How does a small protein hold on to a surface crowded with negative charge? The site on eukaryotic diphthamide biosynthesis protein 3 mixes aspartates and glutamates with tyrosines, prolines and an isoleucine. Carboxylates are costly to take out of water, so a binder must compensate those it covers while fitting the nonpolar groups between them.

Target sequence: MSYDEVEIEDMQWNEDLKAFTYSCPCGDLFQITLEELKAGEDIAHCPSCTLYISVIYDPADFQDTEPKPPDIVPPMEPPTAVA

Starting design, a 94-residue minibinder: SNREKRAKFRKYRPMIRALVEKYAPEIFGRISSRRAAARVFANRVARELARRVPKADLDIARSVTNTQVMKKNISPSLKMLIVADTRRAFAAAQ

Structure prediction before any mutation:
Amino acid sequence: MSYDEVEIEDMQWNEDLKAFTYSCPCGDLFQITLEELKAGEDIAHCPSCTLYISVIYDPADFQDTEPKPPDIVPPMEPPTAVA
Amino acid sequence: SNREKRAKFRKYRPMIRALVEKYAPEIFGRISSRRAAARVFANRVARELARRVPKADLDIARSVTNTQVMKKNISPSLKMLIVADTRRAFAAAQ
């Protein structure tokens, strides 16, 4: 019963909740926490009703693992064995 | 991919914001019935966007439309009706 898809830039950050929020038509706020986003969750639930939204975001934005590029590095960087 | 989907949200947002700003006062200011206002608004926006947006992108256009509606200073019950009616109207346009 997904109510809609919402891109994360249209949500508002709430520091007290550590969550992105978005207006629910019931009058409350859909919420998805930073921890949920880091875990790969993409559903924000309303605490007051049964509605939920799909949150559209890049998982890499919340997988802050290394400063440098993991995807083009692997087979060619350590030991240069390919040469 | 979410990256491609996000790029399309950003692409269509300004045009759809303009459409919502154009139609919302005209329709919500003239039609007192919330059900009728929601239906007229959803049909009008879906028809216009079906002419401007590729069919493959109409689901994104619907979601962007709803995002702009949720920002309007209108009652929660009207917001709920509009989102339901845009789902129907955009599905019919595909």

All structures and binding outcomes here are computed predictions, not assay results. Each step mutates the working design, the best so far, and is compared with it. The binder meets the target through helices 1, 3 and 4.

Problem: Is N66Q+M80L predicted to be neutral for binding?

Solution: No, it is predicted to be detrimental. The binder's Asn66, in helix 3, hydrogen-bonds to target Asp4, and its Met80, in helix 4, rests on target Pro25. A longer amide or a branched leucine may fit less well, but the variant has no reliable pose to check. Neither mutation is kept.

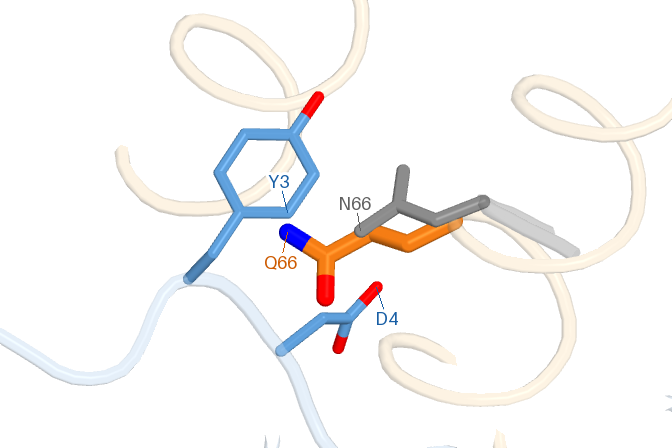
N66Q overlaid on the earlier pose near target Tyr3 and Asp4, with the old side chain gray, the new one orange and target residues blue. These views use one predicted model apiece and draw its polar contacts as dashes; the text goes by what most predictions agree on, which may be fewer bonds.

Problem: Would F9K+P76G leave predicted binding unaffected?

Solution: No, predicted binding drops sharply, and the pair is discarded. The binder's Phe9, in helix 1, lies against target Glu7 and Ile56, while its Pro76 only grazes Pro25. Lysine may cover Ile56 poorly, and glycine may loosen helix 4, though no dependable pose emerges.

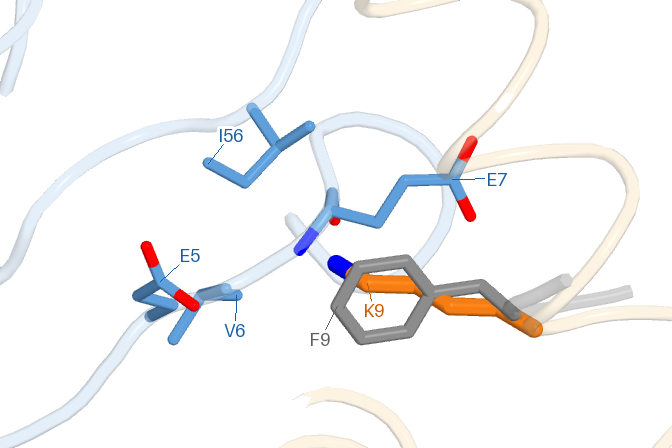
F9K overlaid on the earlier pose, with target Glu5, Glu7 and Ile56.

Problem: Would passing over R13K+P76A mean missing a better predicted binder?

Solution: No, it is expected to bind about the same. The binder's Lys13, in helix 1, preserves arginine's salt bridges to target Glu7 and Asp10, suggesting that either cation serves. Its Ala76 has no steady contact, and its Arg6 loses target Glu7 and Asp61. The working design stands.

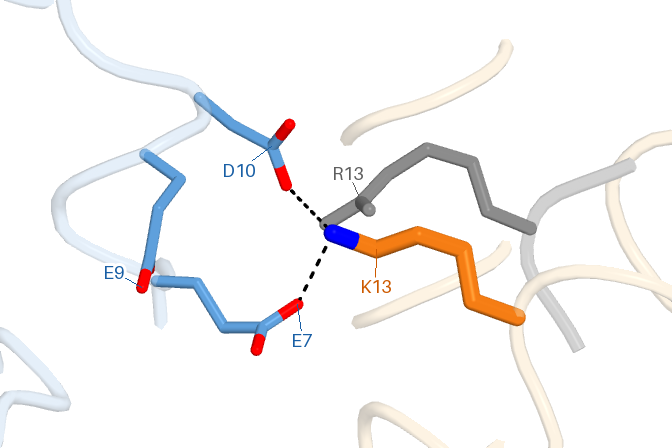
R13K with target Glu7, Glu9 and Asp10.

Problem: True or false: N2W+R13K is predicted to bind less tightly than the working design.

Solution: False; it is predicted to bind more tightly, and both mutations carry forward. At the start of binder helix 1, Asn2's hydrogen bond to the target's Tyr57 backbone gives way to a tryptophan lying across Tyr57, Asp58 and Pro59. The binder's Lys13 now pairs with Glu7, Glu9 and Asp10, while its Arg6 loses Glu7 and Glu9. Since R13K appeared in a neutral pair, the broad indole is the likelier contributor, though it is not tested alone.

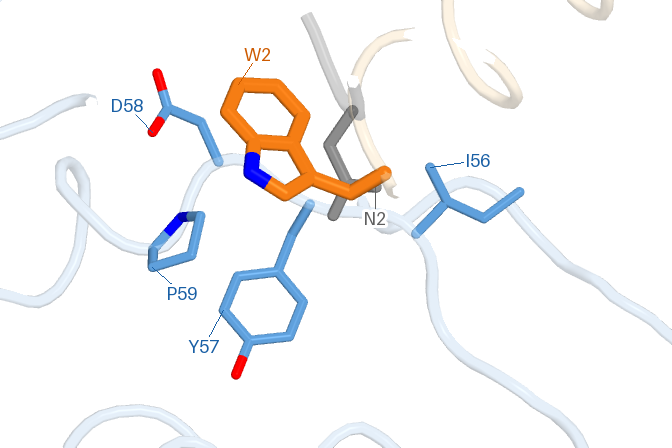
N2W with target Ile56, Tyr57, Asp58 and Pro59.

Problem: Is W2Q+K13E a neutral change in the prediction?

Solution: No, it is predicted to be very harmful and is set aside. It removes the binder's ring from target Tyr57 and Pro59 and puts an acid where Lys13 meets three target carboxylates. Lost packing and repulsion are both plausible, but the pose is uncertain.

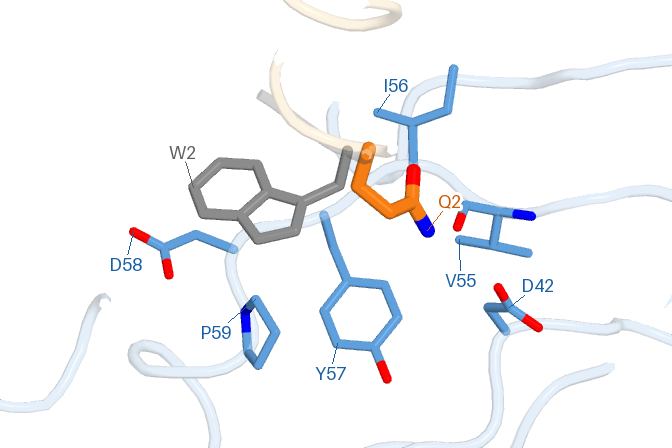
W2Q overlaid on the earlier pose, with target residues including Tyr57, Asp58 and Pro59.

Problem: Is it true that S63K+K71F leaves predicted binding unchanged?

Solution: No, predicted binding falls. In binder helix 3, position 63 trades a hydrogen bond to target Asp4 for packing and a salt bridge with Glu5. Phe71 touches target Asp10 but cannot pair with its charge as lysine does. The new salt bridge apparently fails to offset the losses, so neither mutation stays.

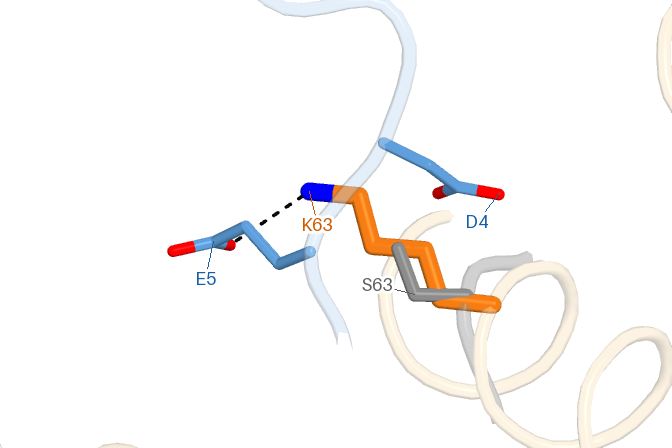
S63K with target Asp4 and Glu5.

Problem: Would skipping V40A+R87F mean overlooking a stronger predicted binder?

Solution: Yes, keep it; predicted binding is far better. In binder helix 4, Arg87 packs against target Tyr3 and hydrogen-bonds to its backbone, whereas Phe87 lies against both Tyr3 and Asp4. The binder's Val83 loses its hold on Tyr3. Ring-against-ring packing may suit this loop. Position 40, in helix 2, has no steady target contact before or after, but an indirect contribution remains possible.

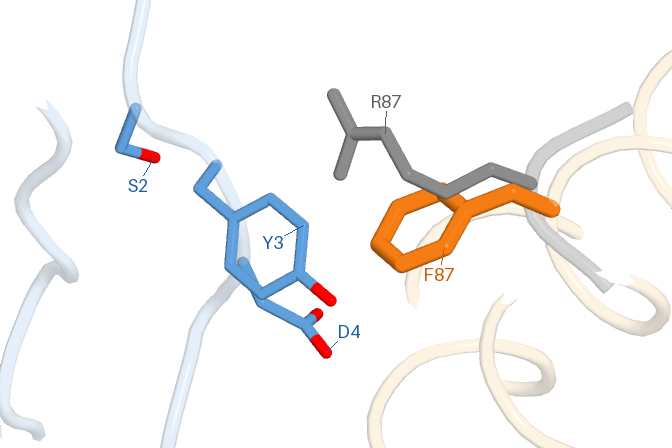
R87F with target Ser2, Tyr3 and Asp4.

Problem: True or false: K13S+K71R lowers predicted binding.

Solution: True, and greatly, so the working design stays. Serine lacks the reach and charge with which the binder's Lys13 engages target Glu7, Glu9 and Asp10. Arg71 retains a charge that could serve Asp10, making K13S the likelier cause, although no trustworthy pose confirms this.

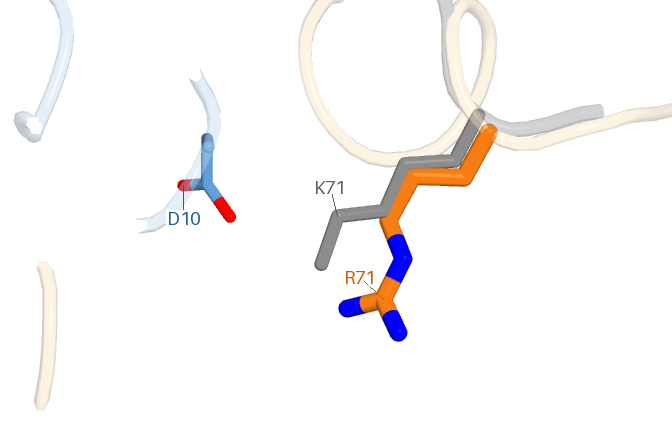
K71R overlaid on the earlier pose, with target Asp10.

Problem: As far as predicted binding goes, is N66D+F87Y neutral?

Solution: No, it is strongly detrimental in the model and is dropped. The binder's Asn66 hydrogen-bonds to target Asp4, which an aspartate might repel. Tyr87 adds a hydroxyl to the ring packed against target Tyr3 and Asp4. With the pose unresolved, neither effect is established.

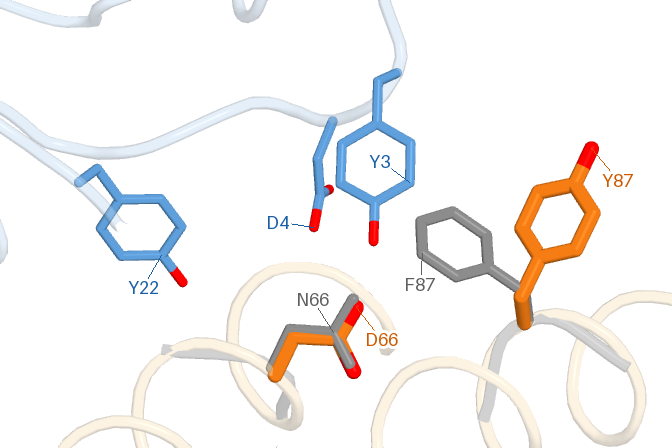
N66D+F87Y overlaid on the earlier pose, with target Tyr3, Asp4 and Tyr22.

Problem: Would predicted binding be unaffected by R10Y+T67D?

Solution: No, it is expected to drop steeply, and neither mutation is retained. The binder's Arg10 forms salt bridges with target Glu7 and Glu9, and its Thr67 sits against Asp10. Removing a cation and adding an anion probably clashes with this acidic patch, though the variant cannot be placed reliably.

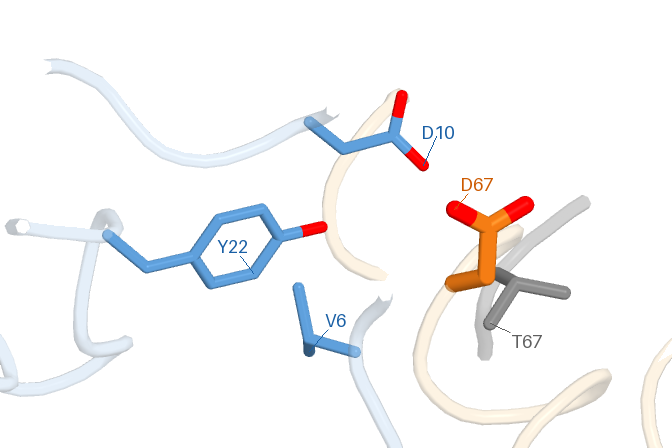
T67D with target Val6, Asp10 and Tyr22.

Problem: Would leaving out K5I+K13Y cost us a better predicted binder?

Solution: No, leave it out; predicted binding declines severely. The binder's Lys5 pairs with target Glu5 and packs against Ile56, while its Lys13 serves the acidic cluster. Isoleucine and tyrosine can pack but cannot form salt bridges, which may be why no convincing pose appears.

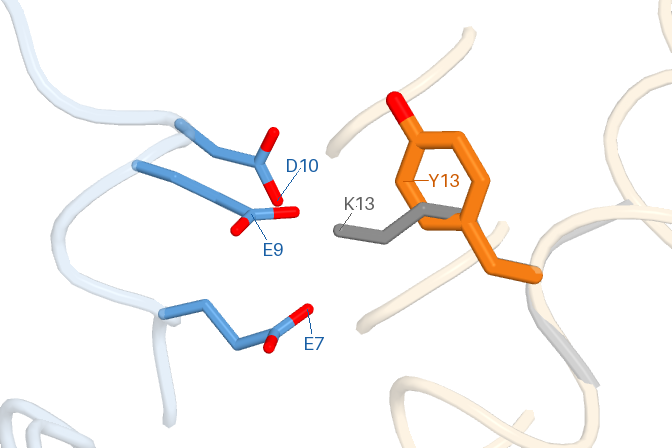
K13Y overlaid on the earlier pose, with target Glu7, Glu9 and Asp10.

Problem: True or false: R6E+K13E is expected to bind less tightly.

Solution: True, much less tightly in the prediction, and it is rejected. The binder's Arg6 by now only packs against target Ile56, but reversing both charges points two new acids toward an acidic surface. Repulsion is a reasonable inference, without a firm pose to support it.

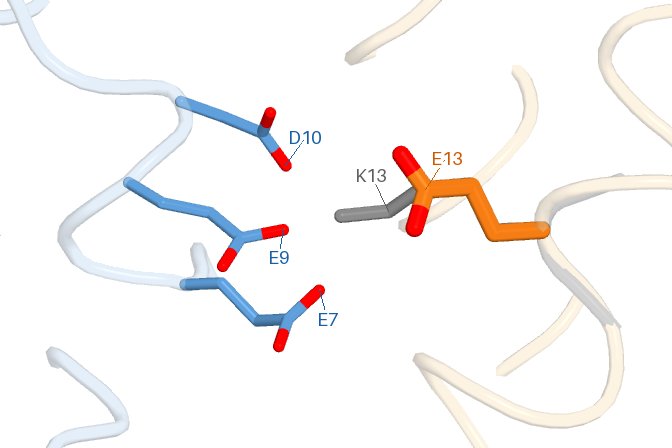
K13E overlaid on the earlier pose, with target Glu7, Glu9 and Asp10.

Problem: Does the model treat S63H+M80F as neutral?

Solution: No, predicted binding worsens, so it is not adopted. The binder's His63 keeps the hydrogen bond to target Asp4 and adds one to the Glu5 backbone, and its Phe80 spreads from Pro25 onto Ser23 and Cys24. However, binder Arg62 loses its salt bridge to Asp4, and Phe87 leaves Tyr3 and Asp4. The bulkier residues may gain local contacts by displacing more valuable ones.

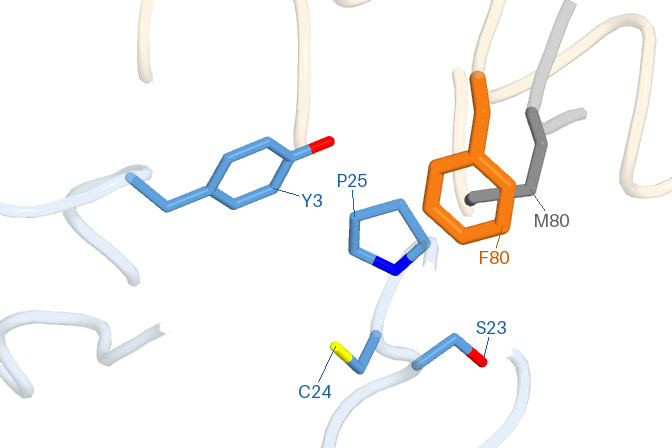
M80F with target Tyr3, Ser23, Cys24 and Pro25.

Problem: Is it true that F9R+S33D has no effect on predicted binding?

Solution: No, predicted binding rises, and both mutations join the working design. The binder's Arg9 retains phenylalanine's packing against target Glu7 and Ile56, adding a salt bridge to Glu7 and a hydrogen bond to the Glu5 backbone. Binder Ser63 also reaches that backbone, though Asn66 and Phe87 let go of Asp4. Arginine's long stem and charged tip seem suited to this mixed surface. Position 33, in a binder loop, has no steady contact, and its share is unknown.

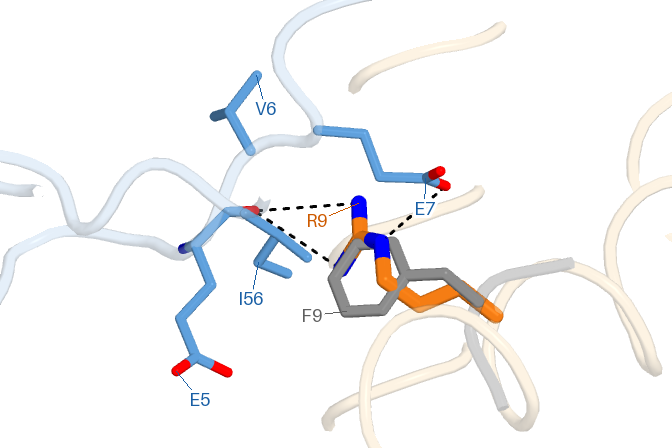
F9R with target Glu5, Glu7 and Ile56.

Problem: If we pass on R9F+L19I, do we miss a better predicted binder?

Solution: No, predicted binding declines sharply, so we pass. The binder's restored Phe9 lies against target Glu5, Glu7 and Ile56 but loses arginine's polar bonds. Position 19, in helix 1, makes no steady target contact, though a β-branched isoleucine could strain the helix.

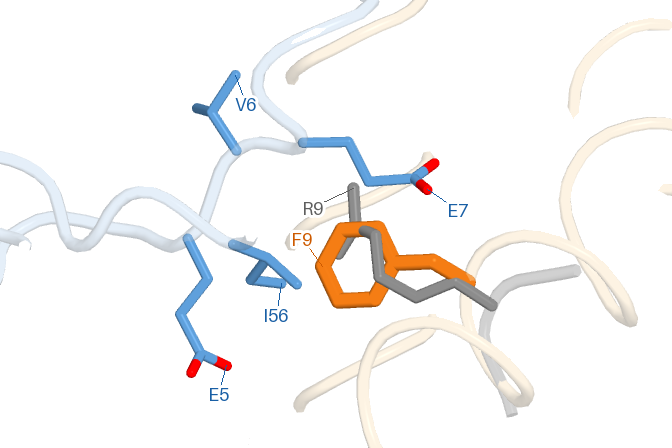
R9F with target Glu5, Glu7 and Ile56.

Problem: True or false: K5R+F87L weakens predicted binding.

Solution: True, it is predicted to bind less tightly and is discarded. The binder's Arg5 keeps the salt bridge to target Glu5 but loses Ile56, as does Arg9, while Arg6 gains it. Leu87 fails to maintain phenylalanine's contact with target Tyr3. Preserving charge or hydrophobicity seems insufficient when shape changes.

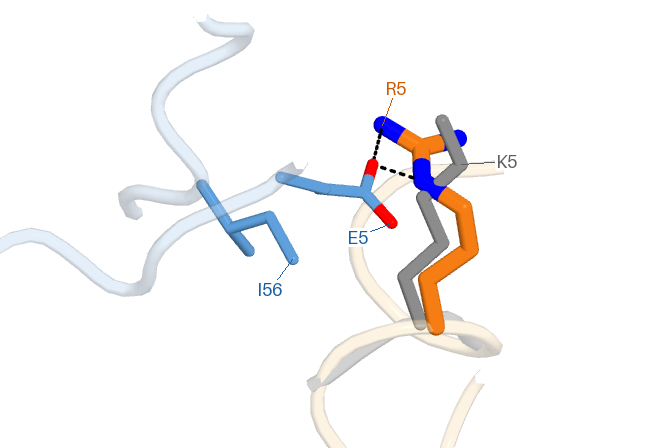
K5R with target Glu5 and Ile56.

Problem: Is R9F+K72F expected to be neutral for binding?

Solution: No, it is predicted to be detrimental and is not kept. The binder again loses Arg9's bonds to target Glu7 and the Glu5 backbone, along with Ser63's backbone bond. Its loop position 72 has no steady contact either way. Both reversions fare worse with Asp33 present, which points to Arg9 as useful, although each includes another mutation.

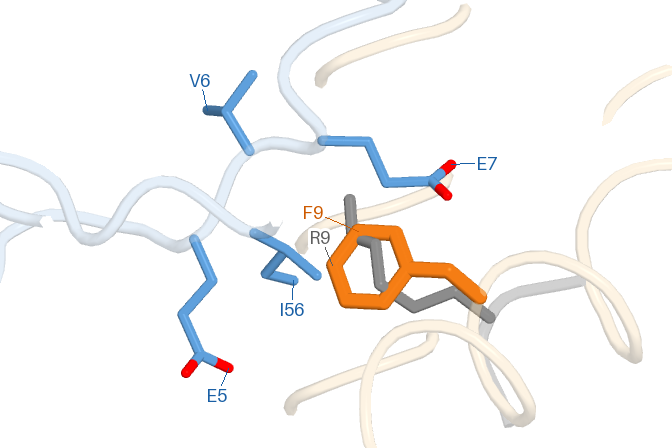
R9F beside target Glu5, Val6, Glu7 and Ile56.

Problem: Would S63Q+V83N leave predicted binding where it is?

Solution: No, predicted binding falls a long way, and the working design stands. The binder's Gln63 merely rests against target Asp4, losing serine's hydrogen bonds to Asp4 and the Glu5 backbone. Binder Arg9 swaps its Glu7 salt bridge for one with Glu5 and loses its backbone bond. Asn83, replacing a valine that hardly reaches target Tyr3, hydrogen-bonds to it but apparently cannot compensate.

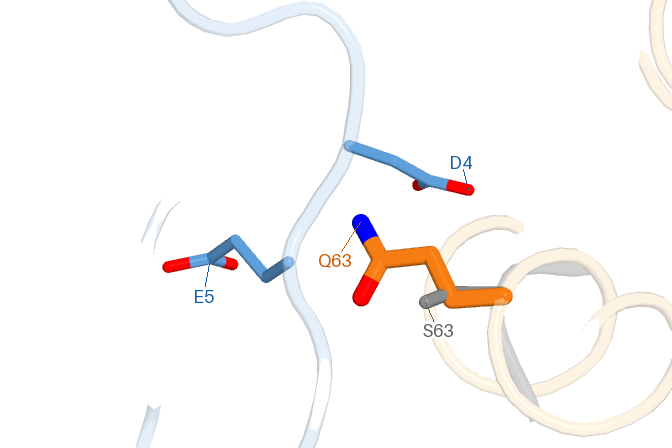
S63Q with target Asp4 and Glu5.

The best design comes from step 14 and carries N2W+F9R+R13K+S33D+V40A+R87F. It is predicted to bind far better than the start, with a confidently modelled interface.

Final sequence: SWREKRAKRRKYKPMIRALVEKYAPEIFGRISDRRAAARAFANRVARELARRVPKADLDIARSVTNTQVMKKNISPSLKMLIVADTFRAFAAAQ

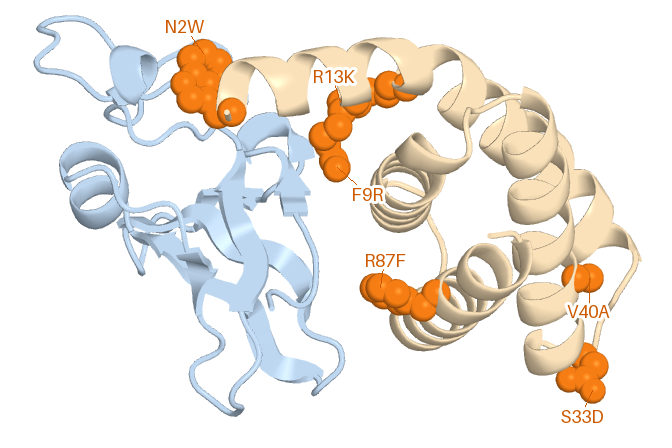
The final complex, with the target pale blue, the binder pale orange and side chains that differ from the start as orange spheres.

The predictions favor a positively charged center flanked by aromatic rings. On binder helix 1, Lys5, Arg9, Arg10 and Lys13 pair with target Glu5, Glu7, Glu9 and Asp10, with Lys5 and Arg9 also covering Ile56. On helix 3, Arg62 and Lys71 meet target Asp4 and Asp10, and a small Ser63 hydrogen-bonds to Asp4 and the Glu5 backbone. At the edges, the binder's Trp2 covers target Tyr57 to Pro59 and its Phe87 meets Tyr3. Binder Thr67, Met70 and Met80 pack against Asp10, Tyr22 and Pro25, respectively.

The predictions disfavor acids facing the target's carboxylates, loss of the positive charge at binder position 13, larger residues at 63, and replacing the rings at 2 and 87. Because mutations come in pairs, these preferences remain inferences about each position.